Nanobody design against UPF0235 protein Mhar_0009

The starting design is a 113-residue nanobody (VHH) with no reliably predicted position on its target, UPF0235 protein Mhar_0009 from Methanotrichaceae. Structures and outcomes here are computed rather than measured, with each edit judged by how a structure prediction rates the interface.

Target sequence: MISPEDAREAIDPHPQGVLIRFEVAPGSSRLLVPSGYNPWRKALEAKLTERAERGRANQQLESAVAEIFGIPSHRVQVASGTKSYRKAVIVLGVGPEEAARRLAAGGLPAP

Starting design: QVQLQESGGGLVQPGGSLRLSCAASGTDSKLNLVGWYRQAPGKERELVASITSDDSTAYAESVEGRFTISRDNVKNTLYLQMNSLKPEDTAMYYCRDFIWNSWGQGTQVTVSS

Folding the sequences together gives this model.
Amino acid sequence: MISPEDAREAIDPHPQGVLIRFEVAPGSSRLLVPSGYNPWRKALEAKLTERAERGRANQQLESAVAEIFGIPSHRVQVASGTKSYRKAVIVLGVGPEEAARRLAAGGLPAP
Amino acid sequence: QVQLQESGGGLVQPGGSLRLSCAASGTDSKLNLVGWYRQAPGKERELVASITSDDSTAYAESVEGRFTISRDNVKNTLYLQMNSLKPEDTAMYYCRDFIWNSWGQGTQVTVSS
Repeated sequence: MISPEDAREAIDPHPQGVLIRFEVAPGSSRLLVPSGYNPWRKALEAKLTERAERGRANQQLESAVAEIFGIPSHRVQVASGTKSYRKAVIVLGVGPEEAARRLAAGGLPAP
Repeated sequence: QVQLQESGGGLVQPGGSLRLSCAASGTDSKLNLVGWYRQAPGKERELVASITSDDSTAYAESVEGRFTISRDNVKNTLYLQMNSLKPEDTAMYYCRDFIWNSWGQGTQVTVSS
């Protein structure tokens, strides 16, 4: 579990939503978004089952984040290079406090 | 890591223009997701403009139409063209790399007659 305070450290405001820092492990045995928090880099960690090739890991990350926010996947975009383990994700139409709460909940729907 | 160095600040009259530069260096000096922030005396640091790896830009409402962010990936340099400057634009301007969470040391812009 990631605290909302830690999640907030990985989030910057953006004029159209938020920017979220992720460090991803592609080709993992299971999908877990987020899987942890790196306090040194102030980034959320994520385990992805897709490999990094052909943007598949990025698409999986976008879909997993969209599910966390309950929004269409086109409102989530990886904003950094497709082959880096260090990703920044733009989420449209969401404020930083709501983003932190949803990311801390680990992708589980609220009751 | 990336190291960032701003330049191009100075004293300018209202209505004038300045172009700020931010040179990136270090082990990964590509400017993939970067932006300009500013901090006026007695105020909190605020985002002014950002640019993504695919050249999408975003601006604070207070500067839209007057400021332009751009990037030269050959020189690994981020720019902020500031036109129609107002006294309210007086601040220390910082560049930031969001991926590495790195900041420059800042360059002062002063708009005064």

Residues are numbered sequentially along each chain, not by an antibody scheme. Every edit is in the binder, and each variant is made from, and compared with, the best design so far.

1. Problem: What does L33F, an aromatic ring in CDR1, do to the starting design? Solution: The variant ranks lower, and Leu33 stays. Phenylalanine is bulkier and more rigid than leucine, but neither design has a dependable pose, so no particular contact can be blamed.

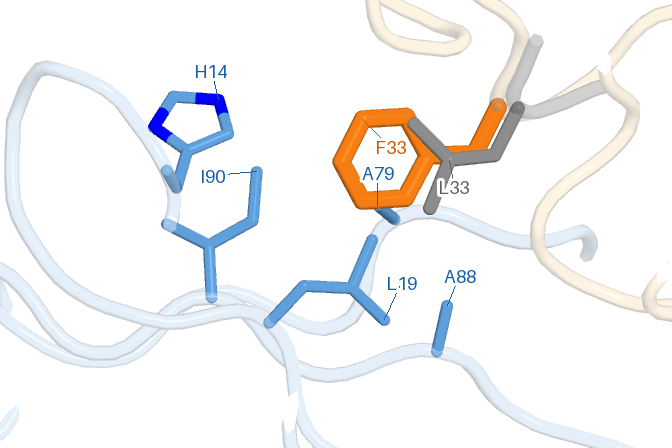
L33F near target Leu19, Ala79, Ala88 and Ile90, with the old side chain gray, the new one orange and target residues blue. Here and below, any dashes link polar atoms that lie close in one sampled model; the text follows the consensus of the predictions, so the two can differ.

2. Problem: How does the same ring fare one position earlier, with N32F? Solution: It scores below the starting design and is dropped. A small amide that can hydrogen-bond gives way to a large nonpolar group. The placement remains uncertain, leaving the reason open.

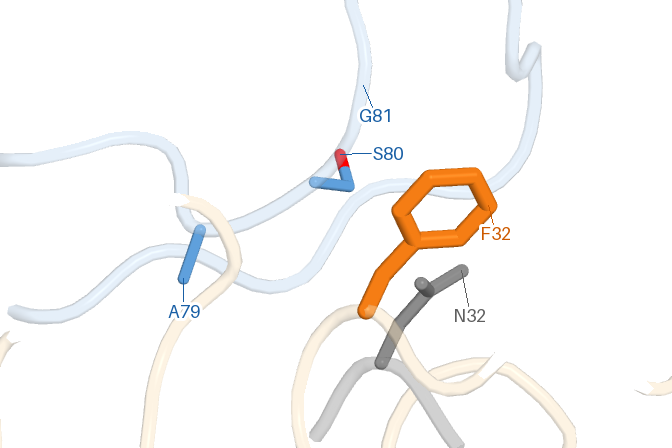
N32F with target Ala79, Ser80 and Gly81.

3. Problem: What follows from R96Y, at the base of CDR3? Solution: Predicted binding is weaker, so Arg96 remains. Tyrosine removes a positive charge and a long, flexible reach. With both poses unresolved, there are no reliable contacts to show which matters.

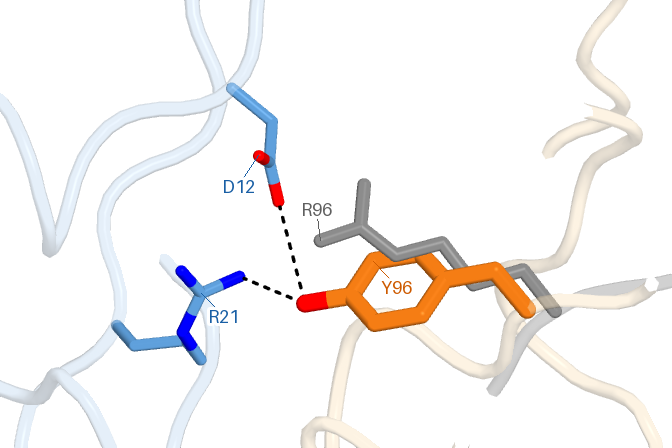
R96Y with target Asp12 and Arg21.

4. Problem: What happens with T52I in CDR2? Solution: The variant ranks higher and becomes the best design so far. A credible pose appears, in which binder Ile52 rests against Ile90 on a target strand. Isoleucine keeps threonine's branched shape but replaces its hydroxyl with hydrocarbon, which plausibly suits this nonpolar neighbor.

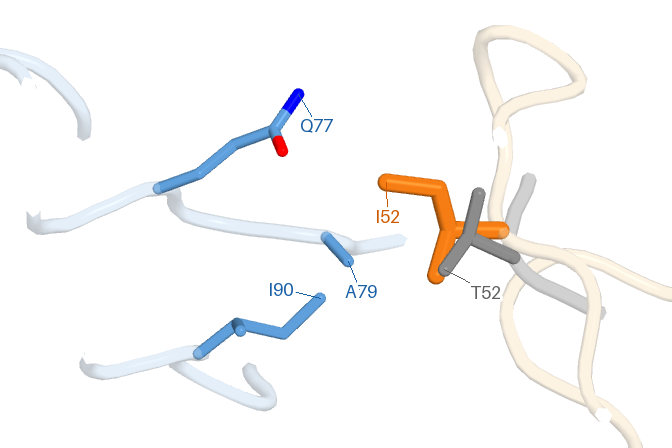
T52I with target Gln77, Ala79 and Ile90.

5. Problem: With Ile52 in place, what is the effect of N101Y in CDR3? Solution: The variant is predicted to bind far worse and is discarded. Binder Asn101 lies against target Arg21, whereas the tyrosine variant has no settled pose. Aromatic rings can stack on arginine, but this one may be too large for the space.

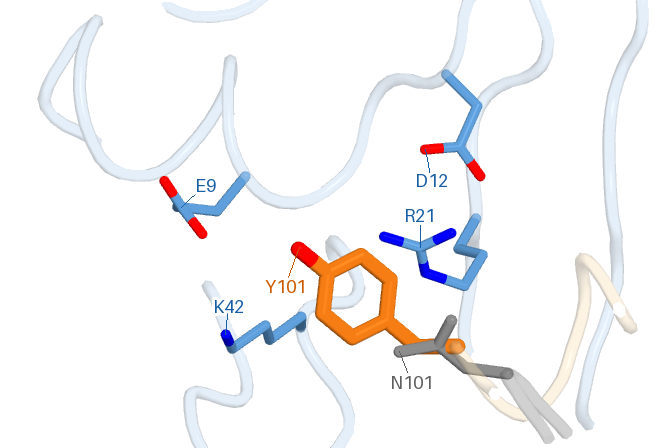
N101Y with target Glu9, Asp12, Arg21 and Lys42.

6. Problem: How does W100Q, next door in CDR3, compare? Solution: It ranks lower, and Trp100 is retained. The binder's tryptophan packs against target Arg86, and with glutamine the pose becomes uncertain. A broad indole ring makes a good partner for arginine's long chain and flat charged group, and a small amide probably cannot replace that surface.

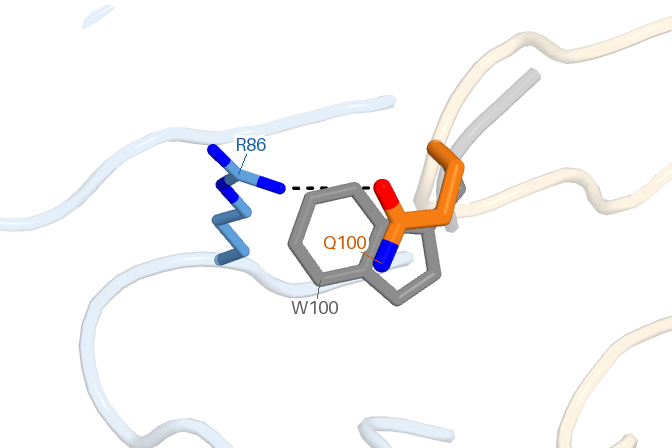
W100Q with target Arg86.

7. Problem: What comes of S53T+I99F, which enlarges side chains in CDR2 and CDR3? Solution: The pair scores far below the best design so far, and neither edit is kept. Binder Ser53 only grazes target Ala79 and Ser80, while Ile99 lies on Arg86, Lys87 and Ala88. The variant cannot be placed with confidence. Either added bulk could crowd the surface, and their effects cannot be separated.

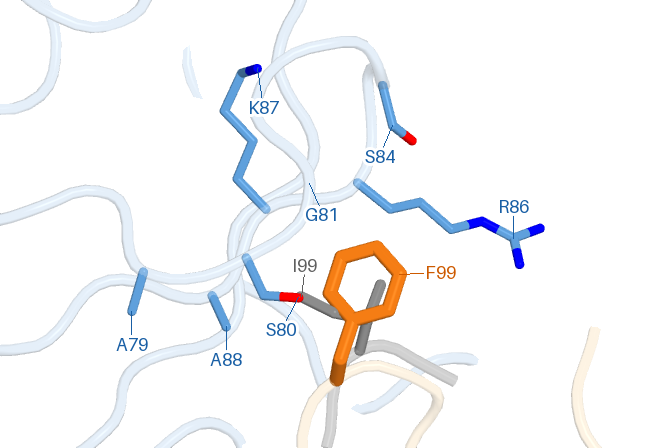
I99F with target Ala79, Ser80, Arg86, Lys87 and Ala88.

8. Problem: Back in CDR1, what does L33M do? Solution: It is expected to enhance affinity and is carried forward. Binder Leu33 touches target Leu19 and Ala79; methionine keeps these and also reaches Ala88 and Ile90. Its unbranched, flexible chain seems to spread better over this hydrophobic patch. Elsewhere, binder Asp28 gains a hydrogen bond and packing with target Thr82, and binder Phe98 meets target Asp12. Binder Ala58 and Ile99 leave target Pro15 and Lys87, respectively.

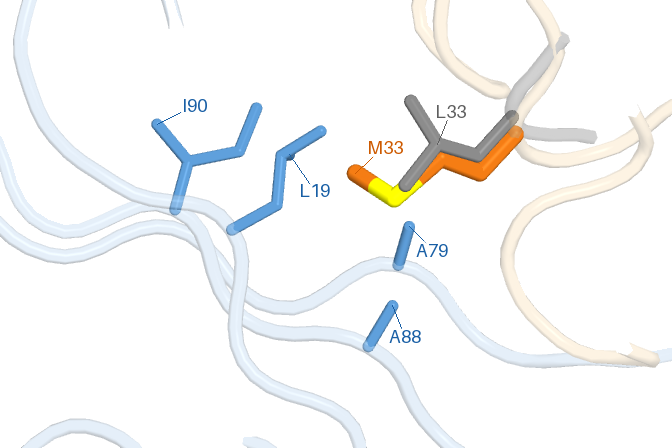
L33M with target Leu19, Ala79, Ala88 and Ile90.

9. Problem: Beside the new methionine, how does N32K fare? Solution: Predicted binding is much weaker, and Asn32 stays. The asparagine hydrogen-bonds to the backbone of target Ser80, while the lysine variant has no dependable pose. Lysine can donate hydrogen bonds too, but it may be too long to do so here.

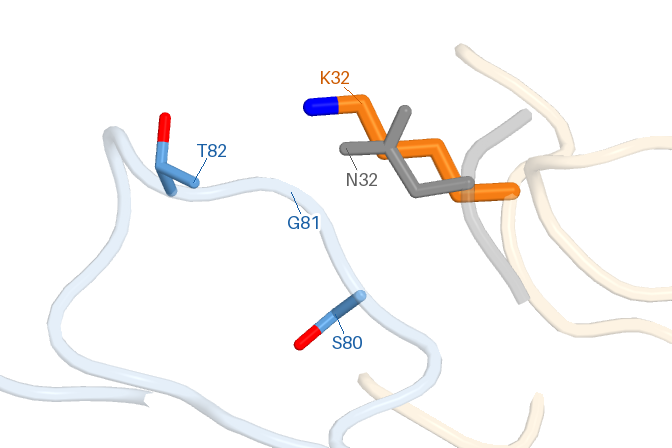
N32K with target Ser80, Gly81 and Thr82.

10. Problem: What about N32Y, an uncharged alternative at that position? Solution: This variant ranks far lower and is set aside. The pose with binder Asn32 bonded to target Ser80 again gives way to an uncertain one. Phenylalanine, lysine and tyrosine are all larger than asparagine, so limited room is a reasonable common explanation.

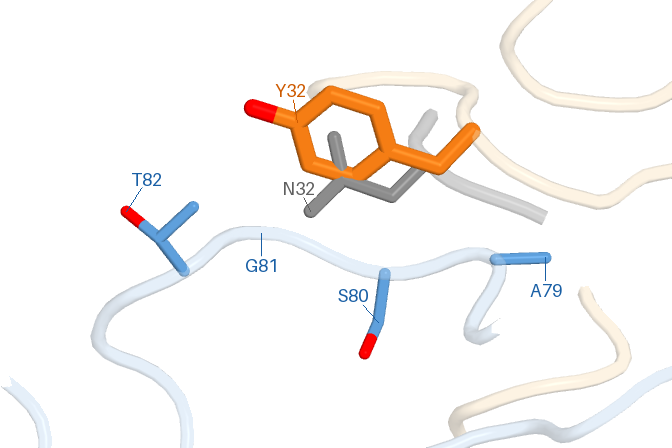
N32Y with target Ala79, Ser80, Gly81 and Thr82.

11. Problem: What is the result of K30R+N101D, in CDR1 and CDR3? Solution: The variant scores above the best design so far, and both edits are kept. Binder Lys30 only brushes target Thr82, but Arg30 hydrogen-bonds to it and to the Ser80 backbone, as arginine's several donors allow. Binder Asp101 only skims target Arg21 and Arg86, where Asn101 packed on Arg21, though its negative charge may suit these neighbors. Neither edit can be credited alone. The interface also shifts: binder Met33 trades target Leu19 for Gln77 and Val78, and binder Ala58 meets target Gln16. Binder Phe98 leaves target Asp12, and binder Asn32 loses its hydrogen bond, which suggests that bond is dispensable.

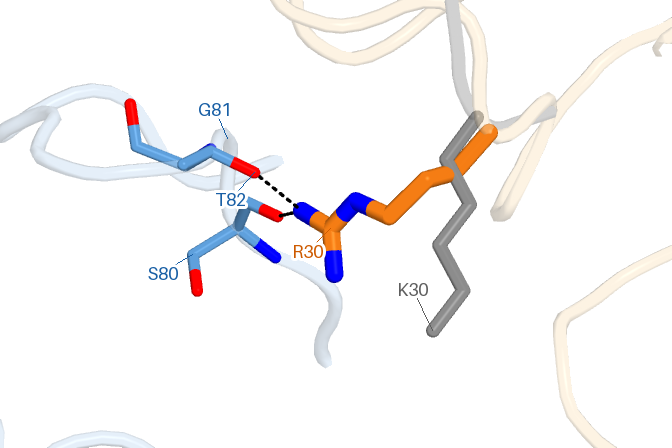
K30R with target Ser80, Gly81 and Thr82, the old binder laid onto the new pose.

12. Problem: Does shortening a CDR3 side chain with I99V matter? Solution: The ranking is about the same, so Ile99 stays. In the current pose, this binder residue packs on target Ala79 and Ser80, and valine does likewise. Isoleucine's extra carbon appears to add little.

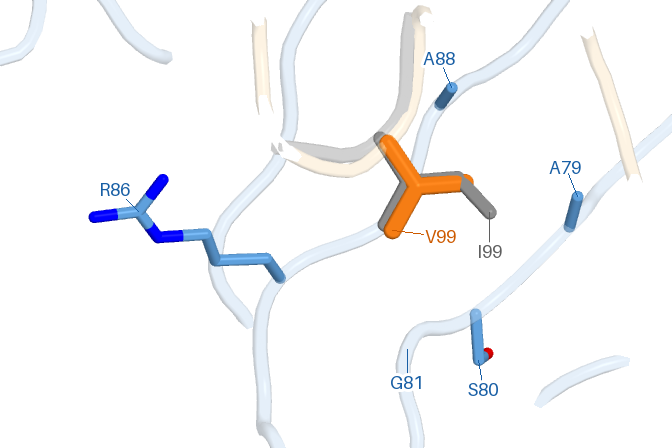
I99V with target Ala79, Ser80, Gly81, Arg86 and Ala88.

13. Problem: How does another shortening, V34A in CDR1, turn out? Solution: The variant is predicted to bind better and becomes the best design so far. Neither valine nor alanine touches the target consistently, so the contacts do not explain the gain. This position usually points into a nanobody's core, and a smaller residue might let CDR1 settle differently.

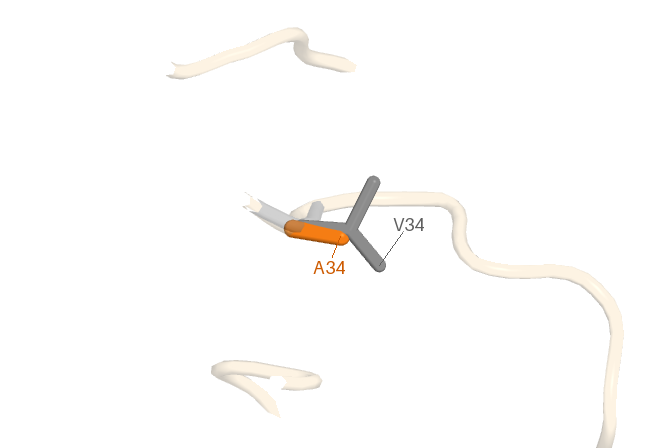
V34A, with no target residue close enough to be drawn.

14. Problem: What do the edits D28E+R96Q do, in CDR1 and CDR3? Solution: Together they are expected to reduce affinity sharply, and both are dropped. Binder Asp28 packs on target Thr82 and hydrogen-bonds to its backbone. Binder Arg96 forms a salt bridge with target Asp12, despite the like charge of target Arg21 nearby. The variant has no reliable pose. Glutamate may overreach the loop, and neutral glutamine cannot make a salt bridge. A role for that charge would fit R96Y as well, but this pair does not isolate it.

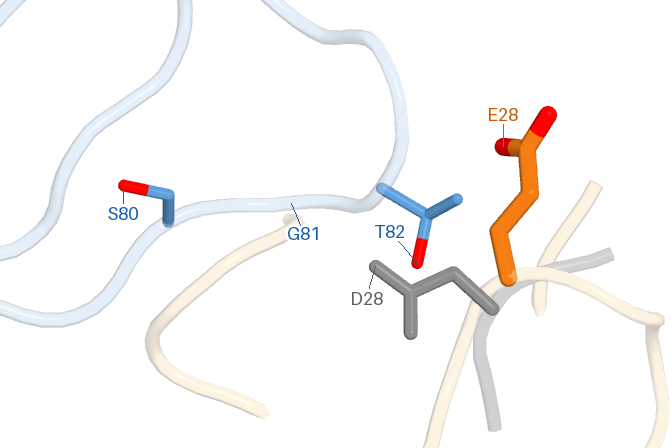
D28E with target Ser80, Gly81 and Thr82, the variant laid onto the earlier design's pose.

15. Problem: In CDR2, how does I52S compare? Solution: It ranks much lower, and Ile52 is retained. The binder's isoleucine now packs on target Gln77, and with serine the placement becomes doubtful. Since isoleucine also outranks threonine, the position seems to need nonpolar bulk more than a hydroxyl.

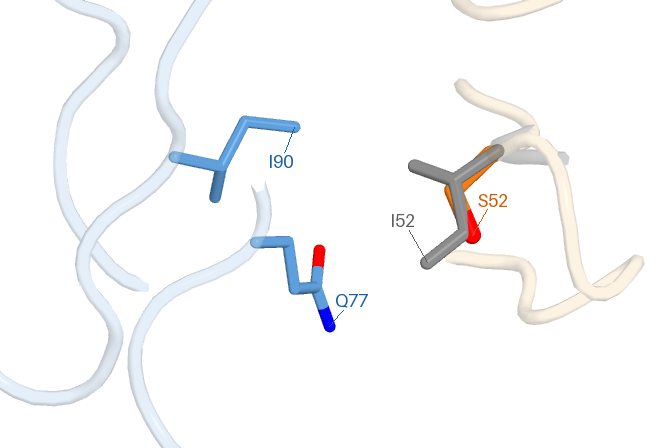
I52S with target Gln77 and Ile90, the variant laid onto the earlier design's pose.

16. Problem: What is the effect of S50N, also in CDR2? Solution: The variant scores far below the best design so far and is discarded. Binder Ser50 hydrogen-bonds to His14 in a target loop, whereas the asparagine variant lacks a settled pose. The amide can hydrogen-bond too, but may need more room than the small hydroxyl.

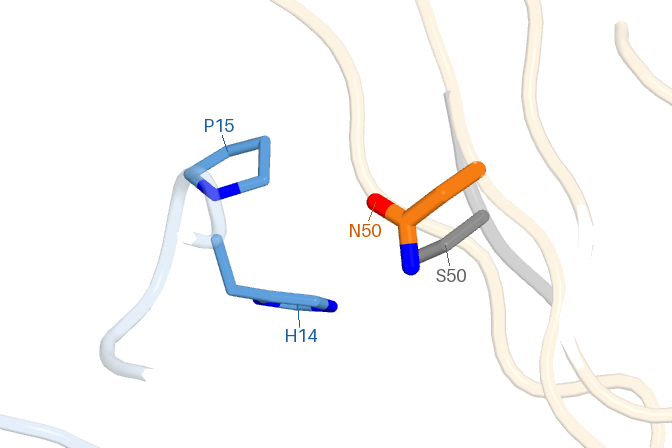
S50N with target His14 and Pro15.

17. Problem: What happens in CDR1 with M33H? Solution: Predicted binding is far weaker, so Met33 stays. The binder's methionine covers target Gln77, Val78, Ala79, Ala88 and Ile90, and histidine leaves the pose unresolved. A rigid, polar ring is probably a poor match for this largely nonpolar surface. Together with L33F, this suggests that a flexible chain fits better than a ring.

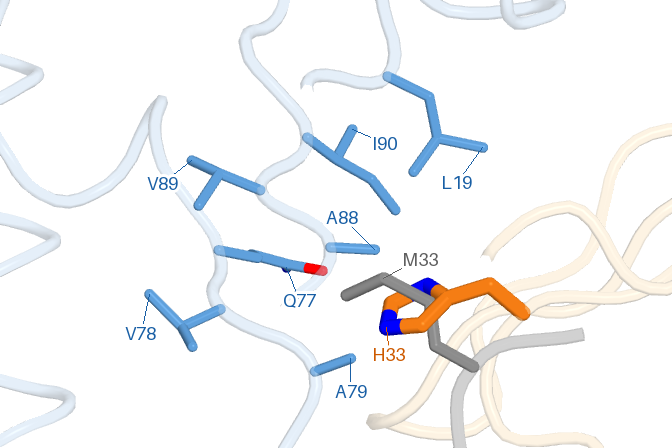
M33H with target Leu19, Gln77, Val78, Ala79, Ala88 and Ile90.

18. Problem: How does S50T, which adds just a methyl group in CDR2, fare? Solution: The variant ranks far lower, and Ser50 remains. Threonine keeps the hydrogen bond to target His14 and adds packing against it, while binder Trp100 loses touch with target Gly81. These small changes do not readily explain so large a drop. As with asparagine, extra bulk may disturb the fit, even though the local contacts look favorable.

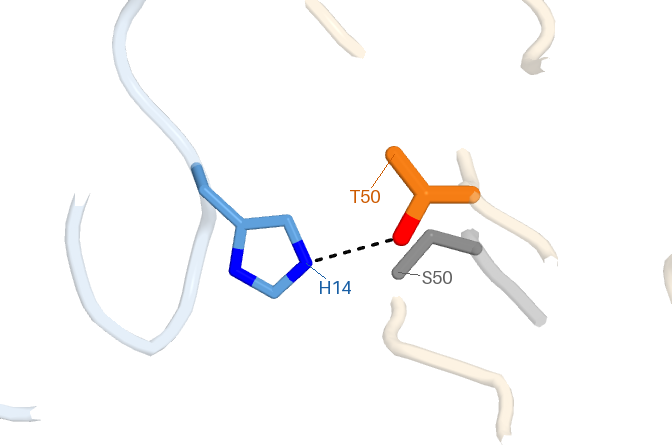
S50T with target His14.

The best design overall is variant 13, carrying K30R+L33M+V34A+T52I+N101D. It ranks far higher than the starting design, and its interface is predicted with confidence.

Final design: QVQLQESGGGLVQPGGSLRLSCAASGTDSRLNMAGWYRQAPGKERELVASIISDDSTAYAESVEGRFTISRDNVKNTLYLQMNSLKPEDTAMYYCRDFIWDSWGQGTQVTVSS

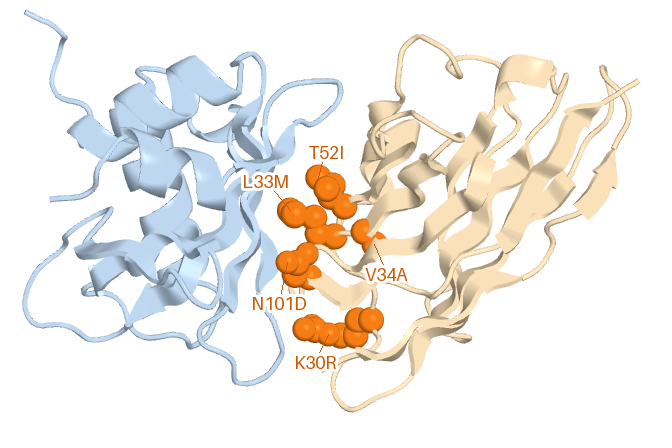
The whole final complex, with the target pale blue, the binder pale orange and side chains that differ from the start as orange spheres.

What does this target want from a binder? On its strands, the predictions favor nonpolar side chains of well-matched shape. Flexible Met33 of the binder spreads across target Gln77, Val78, Ala79, Ala88 and Ile90. Binder Ile52 packs on target Gln77, and binder Phe98 on target Leu19. Binder position 99 takes isoleucine or valine against target Ala79 and Ser80.

Around the target's Gly81 loop, the favored design combines hydrogen bonds with a large ring. Binder Asp28 and Arg30 both bond to target Thr82, and Arg30 also reaches the Ser80 backbone. Binder Trp100 lies on target Gly81, Ser84 and Arg86, with a hydrogen bond from its backbone to Arg86. At the target's His14 loop, the predictions favor small binder Ser50 as the histidine's partner, while framework Leu47 covers target His14 and Pro15 and binder Ala58 meets target Gln16. Binder Arg96 supplies a positive charge for target Asp12. Alanine is favored at binder position 34 without steady contact, whereas Arg30 and Asp101 are supported only as a pair.

In the binder, the predictions argue against rings at 33, large residues at 32, tyrosine at 96 or 101, small polar side chains at 52, glutamine in place of Trp100, and even slight enlargement of Ser50.